# Designing a minibinder for a Bacteroidota cytidine deaminase

Target, cytidine deaminase from Bacteroidota: MEKTFSFTYQSLVLDDLPKADGDLCRMALQTTHGSYAPYSQFEVGAALRLSNGETVTGANQENASYPCGTCAERTALNYARTVWPDVNIEAIAVAAMQQDTVTGTPPYPCGLCRQSLAEVEHRQGTPIRVMLVAADEVLVFSSAECLLPLAFHSTDGHF

Starting minibinder: GESYEDLSPEEQVAYRAAMRDFKRRLKELLAAAKAEGMSKEDVEEAAYRIEREVLRKYGAEDNPFFSRQFRLVIEADVFMFFQ

This is the structural model for those sequences.
Amino acid sequence: MEKTFSFTYQSLVLDDLPKADGDLCRMALQTTHGSYAPYSQFEVGAALRLSNGETVTGANQENASYPCGTCAERTALNYARTVWPDVNIEAIAVAAMQQDTVTGTPPYPCGLCRQSLAEVEHRQGTPIRVMLVAADEVLVFSSAECLLPLAFHSTDGHF
Amino acid sequence: GESYEDLSPEEQVAYRAAMRDFKRRLKELLAAAKAEGMSKEDVEEAAYRIEREVLRKYGAEDNPFFSRQFRLVIEADVFMFFQ
Repeated sequence: MEKTFSFTYQSLVLDDLPKADGDLCRMALQTTHGSYAPYSQFEVGAALRLSNGETVTGANQENASYPCGTCAERTALNYARTVWPDVNIEAIAVAAMQQDTVTGTPPYPCGLCRQSLAEVEHRQGTPIRVMLVAADEVLVFSSAECLLPLAFHSTDGHF
Repeated sequence: GESYEDLSPEEQVAYRAAMRDFKRRLKELLAAAKAEGMSKEDVEEAAYRIEREVLRKYGAEDNPFFSRQFRLVIEADVFMFFQ
């Protein structure tokens, strides 16, 4: 028996987004200035909207020992989860710059960031809206699951 | 959309210089706006005037890549200034 996973996503212009989503995207764009990316020159910013009305931002922090580096998404997620562990995350916006240019290619998250989002989404039981900001469009996904189908999750609470 | 890598070498040099000049002027505008208590509407109008002036100075009025990138900088910096 064949099984199929499929999803749809939107491509919108930044100015056409609902106000809250557009504002979050602008926060992600500004937060790229907080990046430390001397090795890749790829400056990434992320902004989270929490269900309690708080917003949290993060930027990538590279390291000469690459395993020590932290992406923008995880930087924001880890802080939000530490400060408000019982509050749902409603949305995340991600933006990237290189050569003083917002990238034309959407800043698709790396596998580590996709798994980090998937863990939070699974634990909270409600979808996280994901917005990827590119120069000419914003990609909008209804959930983190769209970006990592069949993600690894702990069953029965075991590790 | 058009990426930085699609620009000719001459356009890349012009773009980097134009973006540097634009960011400098925008920073000066926001500093003045803070000191004078300018409204968001007045700051936005001035920022788009700076965009037009820089596009003209660097001969990029017909290159939508420059304008699109400048507008994204405006969106981010002005939005955050008035938060």

Every structure and binding outcome here is predicted by computation, not measured.

## 1. S3L+P9G

Binder S3 lies in the opening loop and P9 in helix 1, and neither keeps steady contact with the target. Would S3L+P9G be predicted to help or hurt the interaction?

Result: Neither, really. The starting design remains the running best.

L3 rests against target G104, while G9 makes no lasting contact. The added contact at the edge of the interface brings this pair no apparent gain.

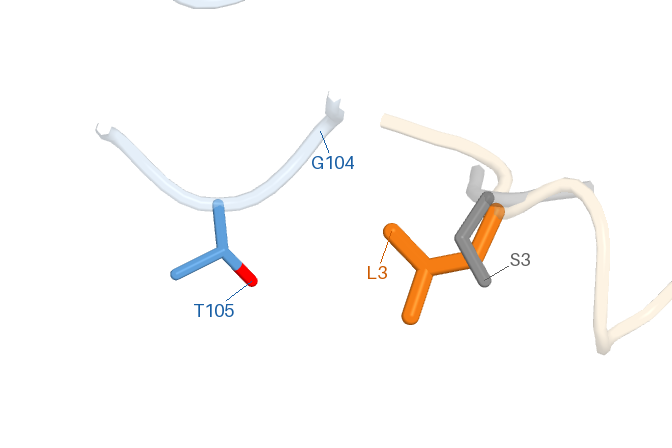
S3L beside target G104 and T105, with the old side chain gray, the new one orange and target residues blue. Dashes in these pictures mark polar contacts in a single prediction; the text follows the consensus of the predictions, so the two can differ.

## 2. K23Q+F79Y

Binder K23, in helix 1, forms a salt bridge with target D100. Binder F79, in helix 3, lies against target D23, R26 and M27. If the K23Q+F79Y variant were made, would it be expected to lose grip?

Result: No, its predicted grip tightens, and it becomes the running best.

Y79 keeps the same neighbours, while Q23 only grazes target H33 and M97. Binder R16 now bridges to target D100 and touches Q99, and binder Y4 reaches target T101. Exchanging lysine for arginine as the partner of D100 may help, but neither substitution can be credited alone.

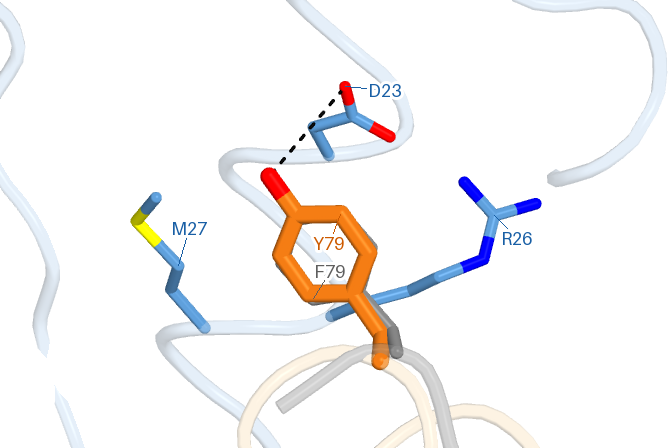
F79Y with target D23, R26 and M27.

## 3. R16H+Y79A

Binder R16, in helix 1, touches target Q99 and pairs with D100. Binder Y79 covers target D23, R26 and M27. How would you characterise the predicted effect of R16H+Y79A?

Result: Unfavourable: modelled binding suffers, and both substitutions are dropped.

H16 still touches Q99 but offers D100 a hydrogen bond in place of the salt bridge. A79 reaches only R26. Binder Q83 picks up target M27, while binder Y4 loses target T101 and binder D77 loses a hydrogen bond to target H33. Weaker charge pairing, thinner packing or both could explain the decline.

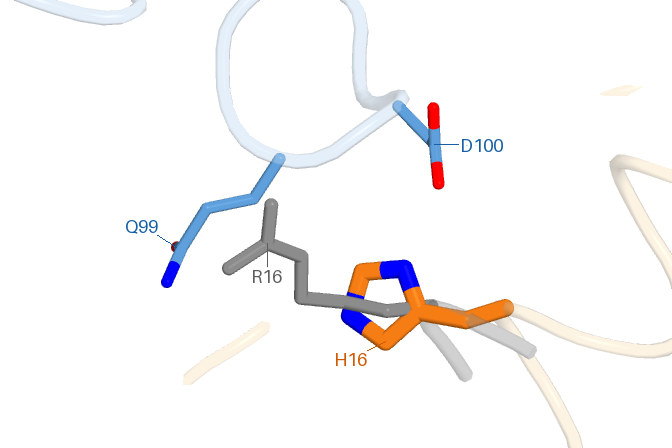
R16H with target Q99 and D100.

## 4. R20K+Q69I

Binder R20, in helix 1, also forms a salt bridge with target D100. Binder Q69, in helix 3, sits against target T101 and V102 and hydrogen-bonds to the V102 backbone. Is R20K+Q69I predicted to bind more tightly or more loosely than the running best?

Result: Far more loosely, by prediction. The running best stands.

The variant has no reliable placement on the target, so its contacts cannot be read. Lysine keeps the positive charge, whereas isoleucine has no side-chain group for hydrogen bonding. That makes Q69I the likelier cause, though this pair cannot establish it.

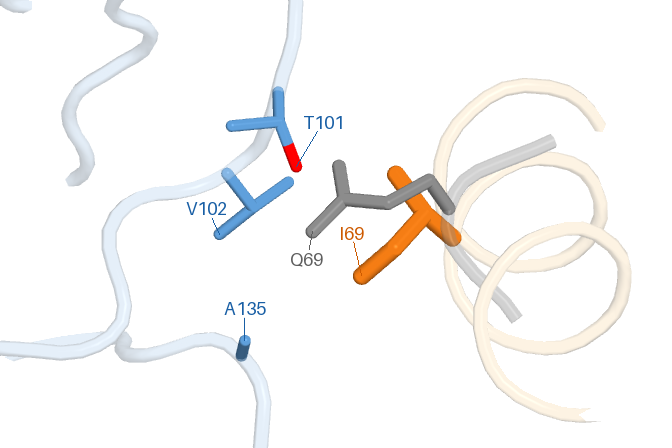
Q69I with target T101, V102 and A135.

## 5. L72Y+Y79F

In helix 3, binder L72 nestles against target V102 and A135, and binder Y79 against target D23, R26 and M27. Is the computed effect of L72Y+Y79F on affinity positive, negative or null?

Result: Strongly negative in the prediction. Neither substitution is kept.

No trustworthy binding arrangement emerges. The starting design accommodated F79, so suspicion falls on L72Y. A large ring with a polar tip may not fit the nonpolar spot that leucine fills.

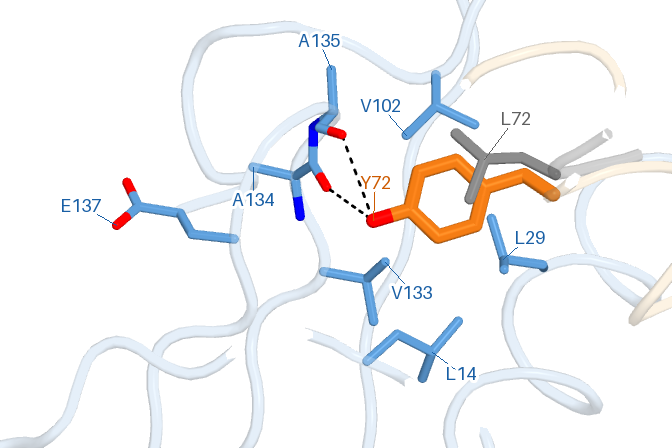
L72Y among target L14, L29, V102, V133, A134, A135 and E137.

## 6. R16I+A76V

Binder R16 contacts target Q99 and D100, while binder A76, in helix 3, lies against target L29 and Q30. Is R16I+A76V expected to make a worse binder than the running best?

Result: Yes, it is predicted to bind much worse and is set aside.

Its position on the target is uncertain. Isoleucine cannot form the salt bridge to D100, and branched valine may crowd the target helix where alanine fits. Either change could be responsible.

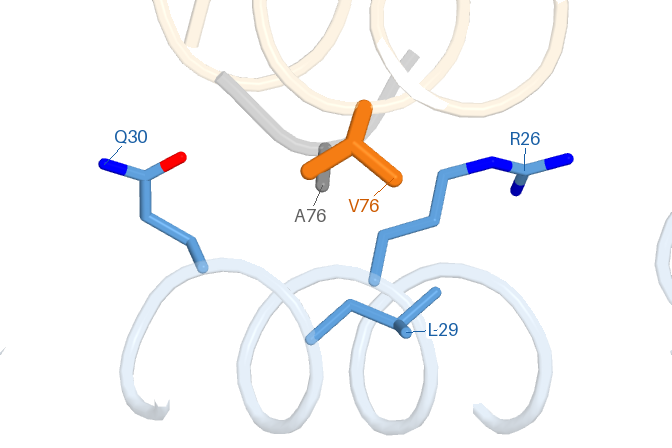
A76V with target R26, L29 and Q30.

## 7. Y4L

Binder Y4, in the opening loop, leans on target Q99 and T101. Would Y4L help or hurt the modelled interaction?

Result: It is predicted to hurt, so Y4 stays.

L4 touches only Q99. Binder R16 also loses its contact with Q99, and both R16 and binder R20 lose their salt bridges to target D100. The broad tyrosine ring may help hold this target loop where the arginines can reach it.

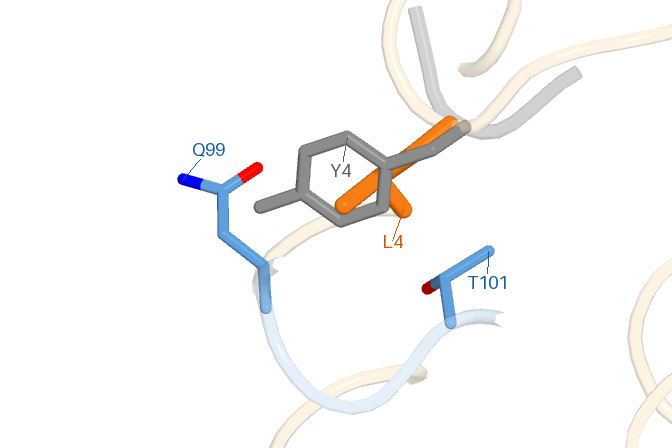
Y4L with target Q99 and T101.

## 8. Y79V

Binder Y79 spans target D23, R26 and M27. If the Y79V variant were made, would its predicted grip loosen?

Result: No, its grip is expected to tighten. It becomes the running best.

V79 touches the same target residues. Binder Q83 gains contact with target M27, while the hydrogen bond from binder D77 to target H33 disappears. This patch apparently needs no aromatic ring. Valine may be compact enough to sit close while still reaching neighbours that alanine missed.

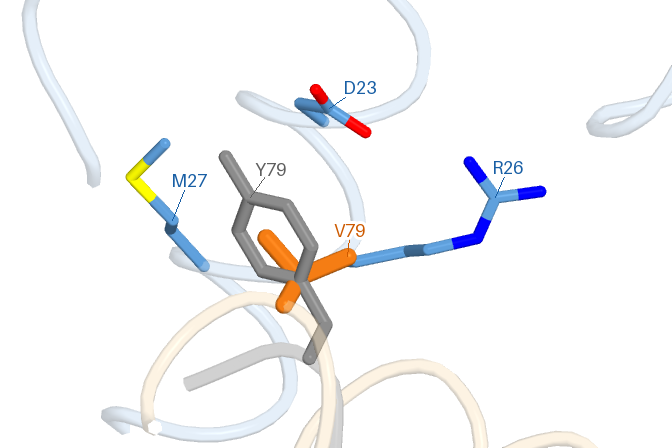
Y79V with target D23, R26 and M27.

## 9. Y15F+L72H

Binder Y15, in helix 1, rests on target D100 and hydrogen-bonds to its backbone. Binder L72 meets target V102 and A135. How would you characterise the computed effect of Y15F+L72H?

Result: Very unfavourable: predicted binding suffers greatly, and the running best is unchanged.

The variant cannot be placed with confidence. Phenylalanine lacks the hydroxyl that tyrosine uses for hydrogen bonding, and histidine brings a polar ring to a nonpolar spot. Both are plausible causes, and their shares are unknown.

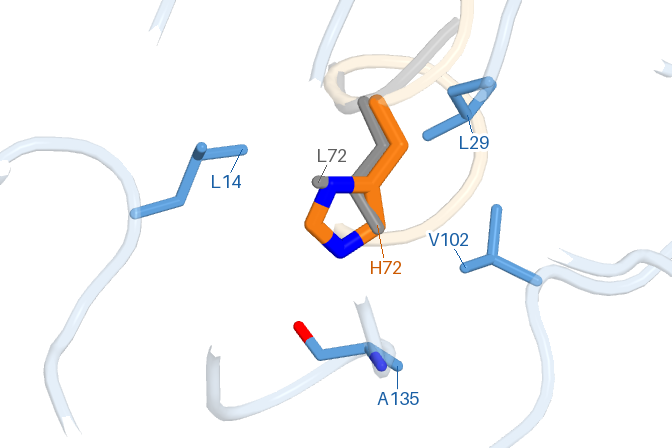
L72H, with the variant laid onto the earlier design's pose, among target L14, L29, V102 and A135.

## 10. V79P

Binder V79, near the end of helix 3, contacts target D23, R26 and M27. Would V79P be expected to bind more tightly or more loosely than the running best?

Result: More loosely, according to the prediction. V79 is retained.

P79 has no stable target contact. Binder E75 loses its salt bridge to target R26, binder Q83 leaves target M27, and binder R16 packs less against target D100, although the bond from binder D77 to target H33 returns. Proline lacks the backbone NH that a helix relies on and probably distorts this stretch.

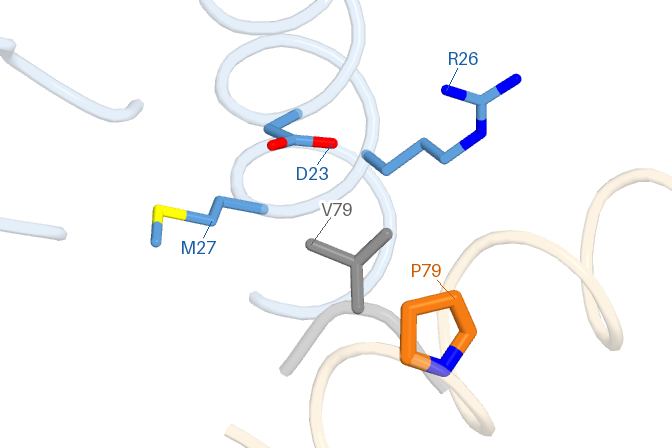
V79P with target D23, R26 and M27.

## 11. Q69I

Binder Q69 touches target T101 and V102 and hydrogen-bonds to the V102 backbone. Is the predicted effect of Q69I alone positive, negative or null?

Result: Strongly negative for computed affinity. Q69 stays.

As in variant 4, no dependable complex is modelled, and here this substitution is enough by itself. Isoleucine probably leaves a polar backbone group without its partner, and its branched shape may also fit poorly.

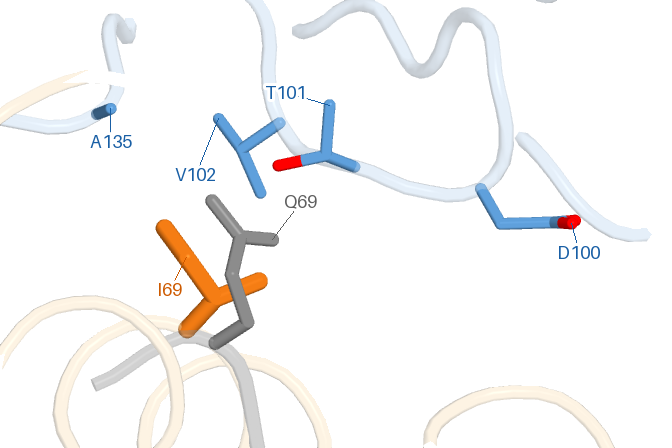
Q69I with target D100, T101, V102 and A135.

## 12. V78I

Binder V78 sits in helix 3 without lasting target contact. Is V78I predicted to bind worse than the running best?

Result: No, it is predicted to bind better and becomes the running best.

I78 makes no steady contact either. Nearby binder E75 no longer lies close to the like-charged target D15, but also gives up its salt bridge to target R26. Reduced repulsion or better packing within the binder might contribute, though the contacts do not settle the reason.

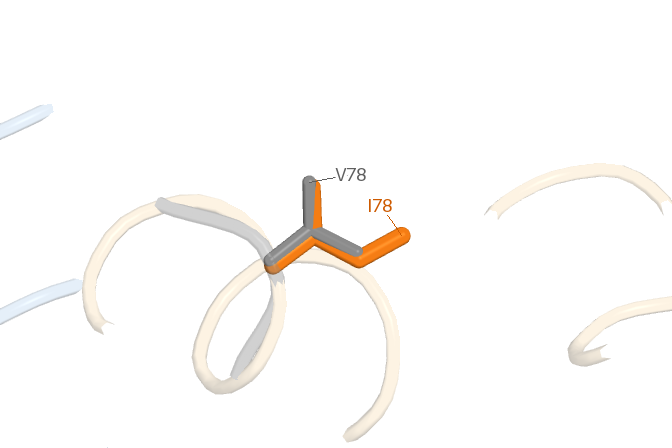
V78I, with no target residue close enough to be drawn.

## 13. F65V

Binder F65, in helix 3, lies against target T101. Would F65V be expected to help or hurt the interaction?

Result: It hurts predicted binding, so F65 is kept.

V65 no longer holds contact with the target. Valine serves well at binder position 79, but here it seems too short to cover the distance that the ring spans.

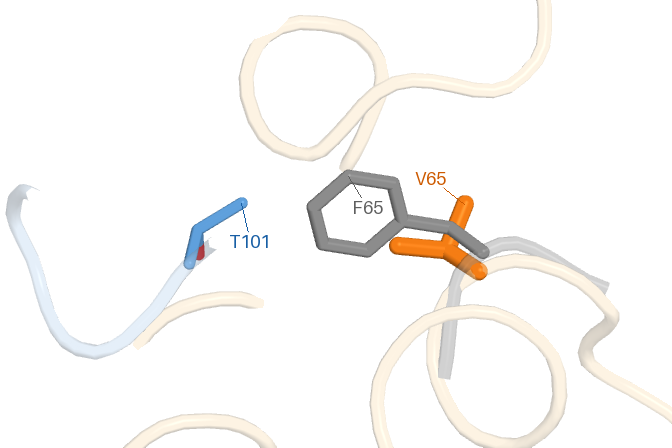
F65V with target T101.

## 14. P9G

Binder P9, in helix 1, has no regular contact with the target. If the P9G variant were made, would it be predicted to lose grip?

Result: No, its modelled grip stays about the same, and the running best keeps P9.

G9 also stays clear of the target. In line with variant 1, extra backbone flexibility here appears to matter little.

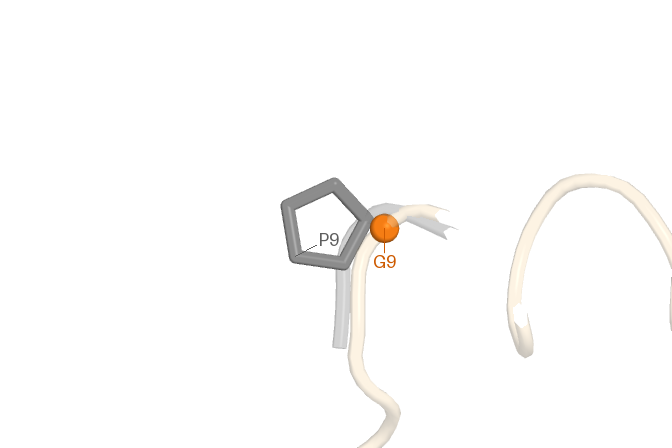
P9G, with no target residue near enough to show.

## 15. S3L+F22L

Neither binder S3, in the opening loop, nor binder F22, in helix 1, steadily touches the target. How would you characterise the predicted effect of S3L+F22L?

Result: Favourable: computed binding improves, and both substitutions are carried forward.

L3 just brushes target G104, L22 makes no steady contact, and binder R68 loses its salt bridge to target D136. These contacts do not explain the gain. S3L brought no benefit in variant 1, which hints at F22L acting within the binder, but that substitution is never tested alone.

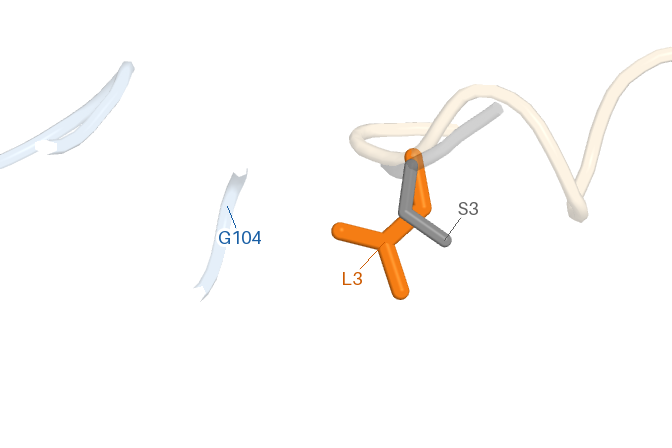
S3L with target G104.

## The best design

The best design carries S3L+F22L+K23Q+V78I+F79V. It is predicted to bind far better than the starting design, with a confidently modelled interface.

Final sequence: GELYEDLSPEEQVAYRAAMRDLQRRLKELLAAAKAEGMSKEDVEEAAYRIEREVLRKYGAEDNPFFSRQFRLVIEADIVMFFQ

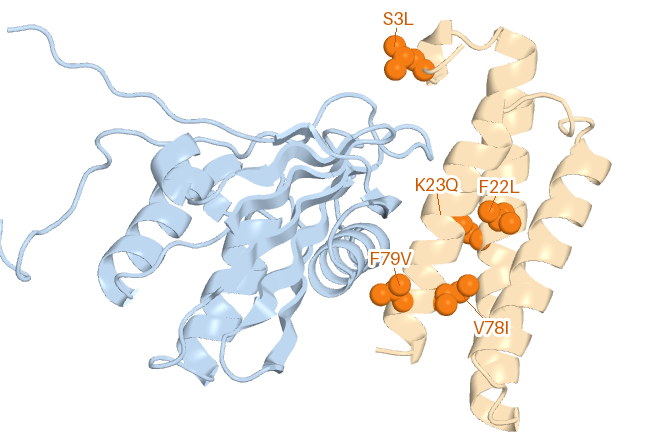
The final complex, with the target pale blue, the binder pale orange and side chains that differ from the start as orange spheres.

## What this target wants from a binder

At the target loop from Q99 to V102, the predictions favour a mix of rings, charges and hydrogen bonds. Binder Y4 and F65 supply aromatic side chains that reach T101, and smaller replacements fare worse. Binder R16 and R20 pair with target D100, supported by packing from binder M19 and hydrogen bonds from binder Y15 to the loop. Binder Q69 bonds to the target V102 backbone, and replacing it with isoleucine is very costly.

Along binder helix 3, the predictions favour nonpolar side chains of fitted size: L72 against target V102 and A135, A76 against target R26, L29 and Q30, V79 against target D23, R26 and M27, and M80 against target M27 and Q30. Binder I78 helps without steady target contact.

The predictions argue against proline at binder position 79. They also caution against polar rings at 72, extra bulk at 76, and losing the hydroxyl at 15 or the arginine at 16, although those warnings come only from paired substitutions.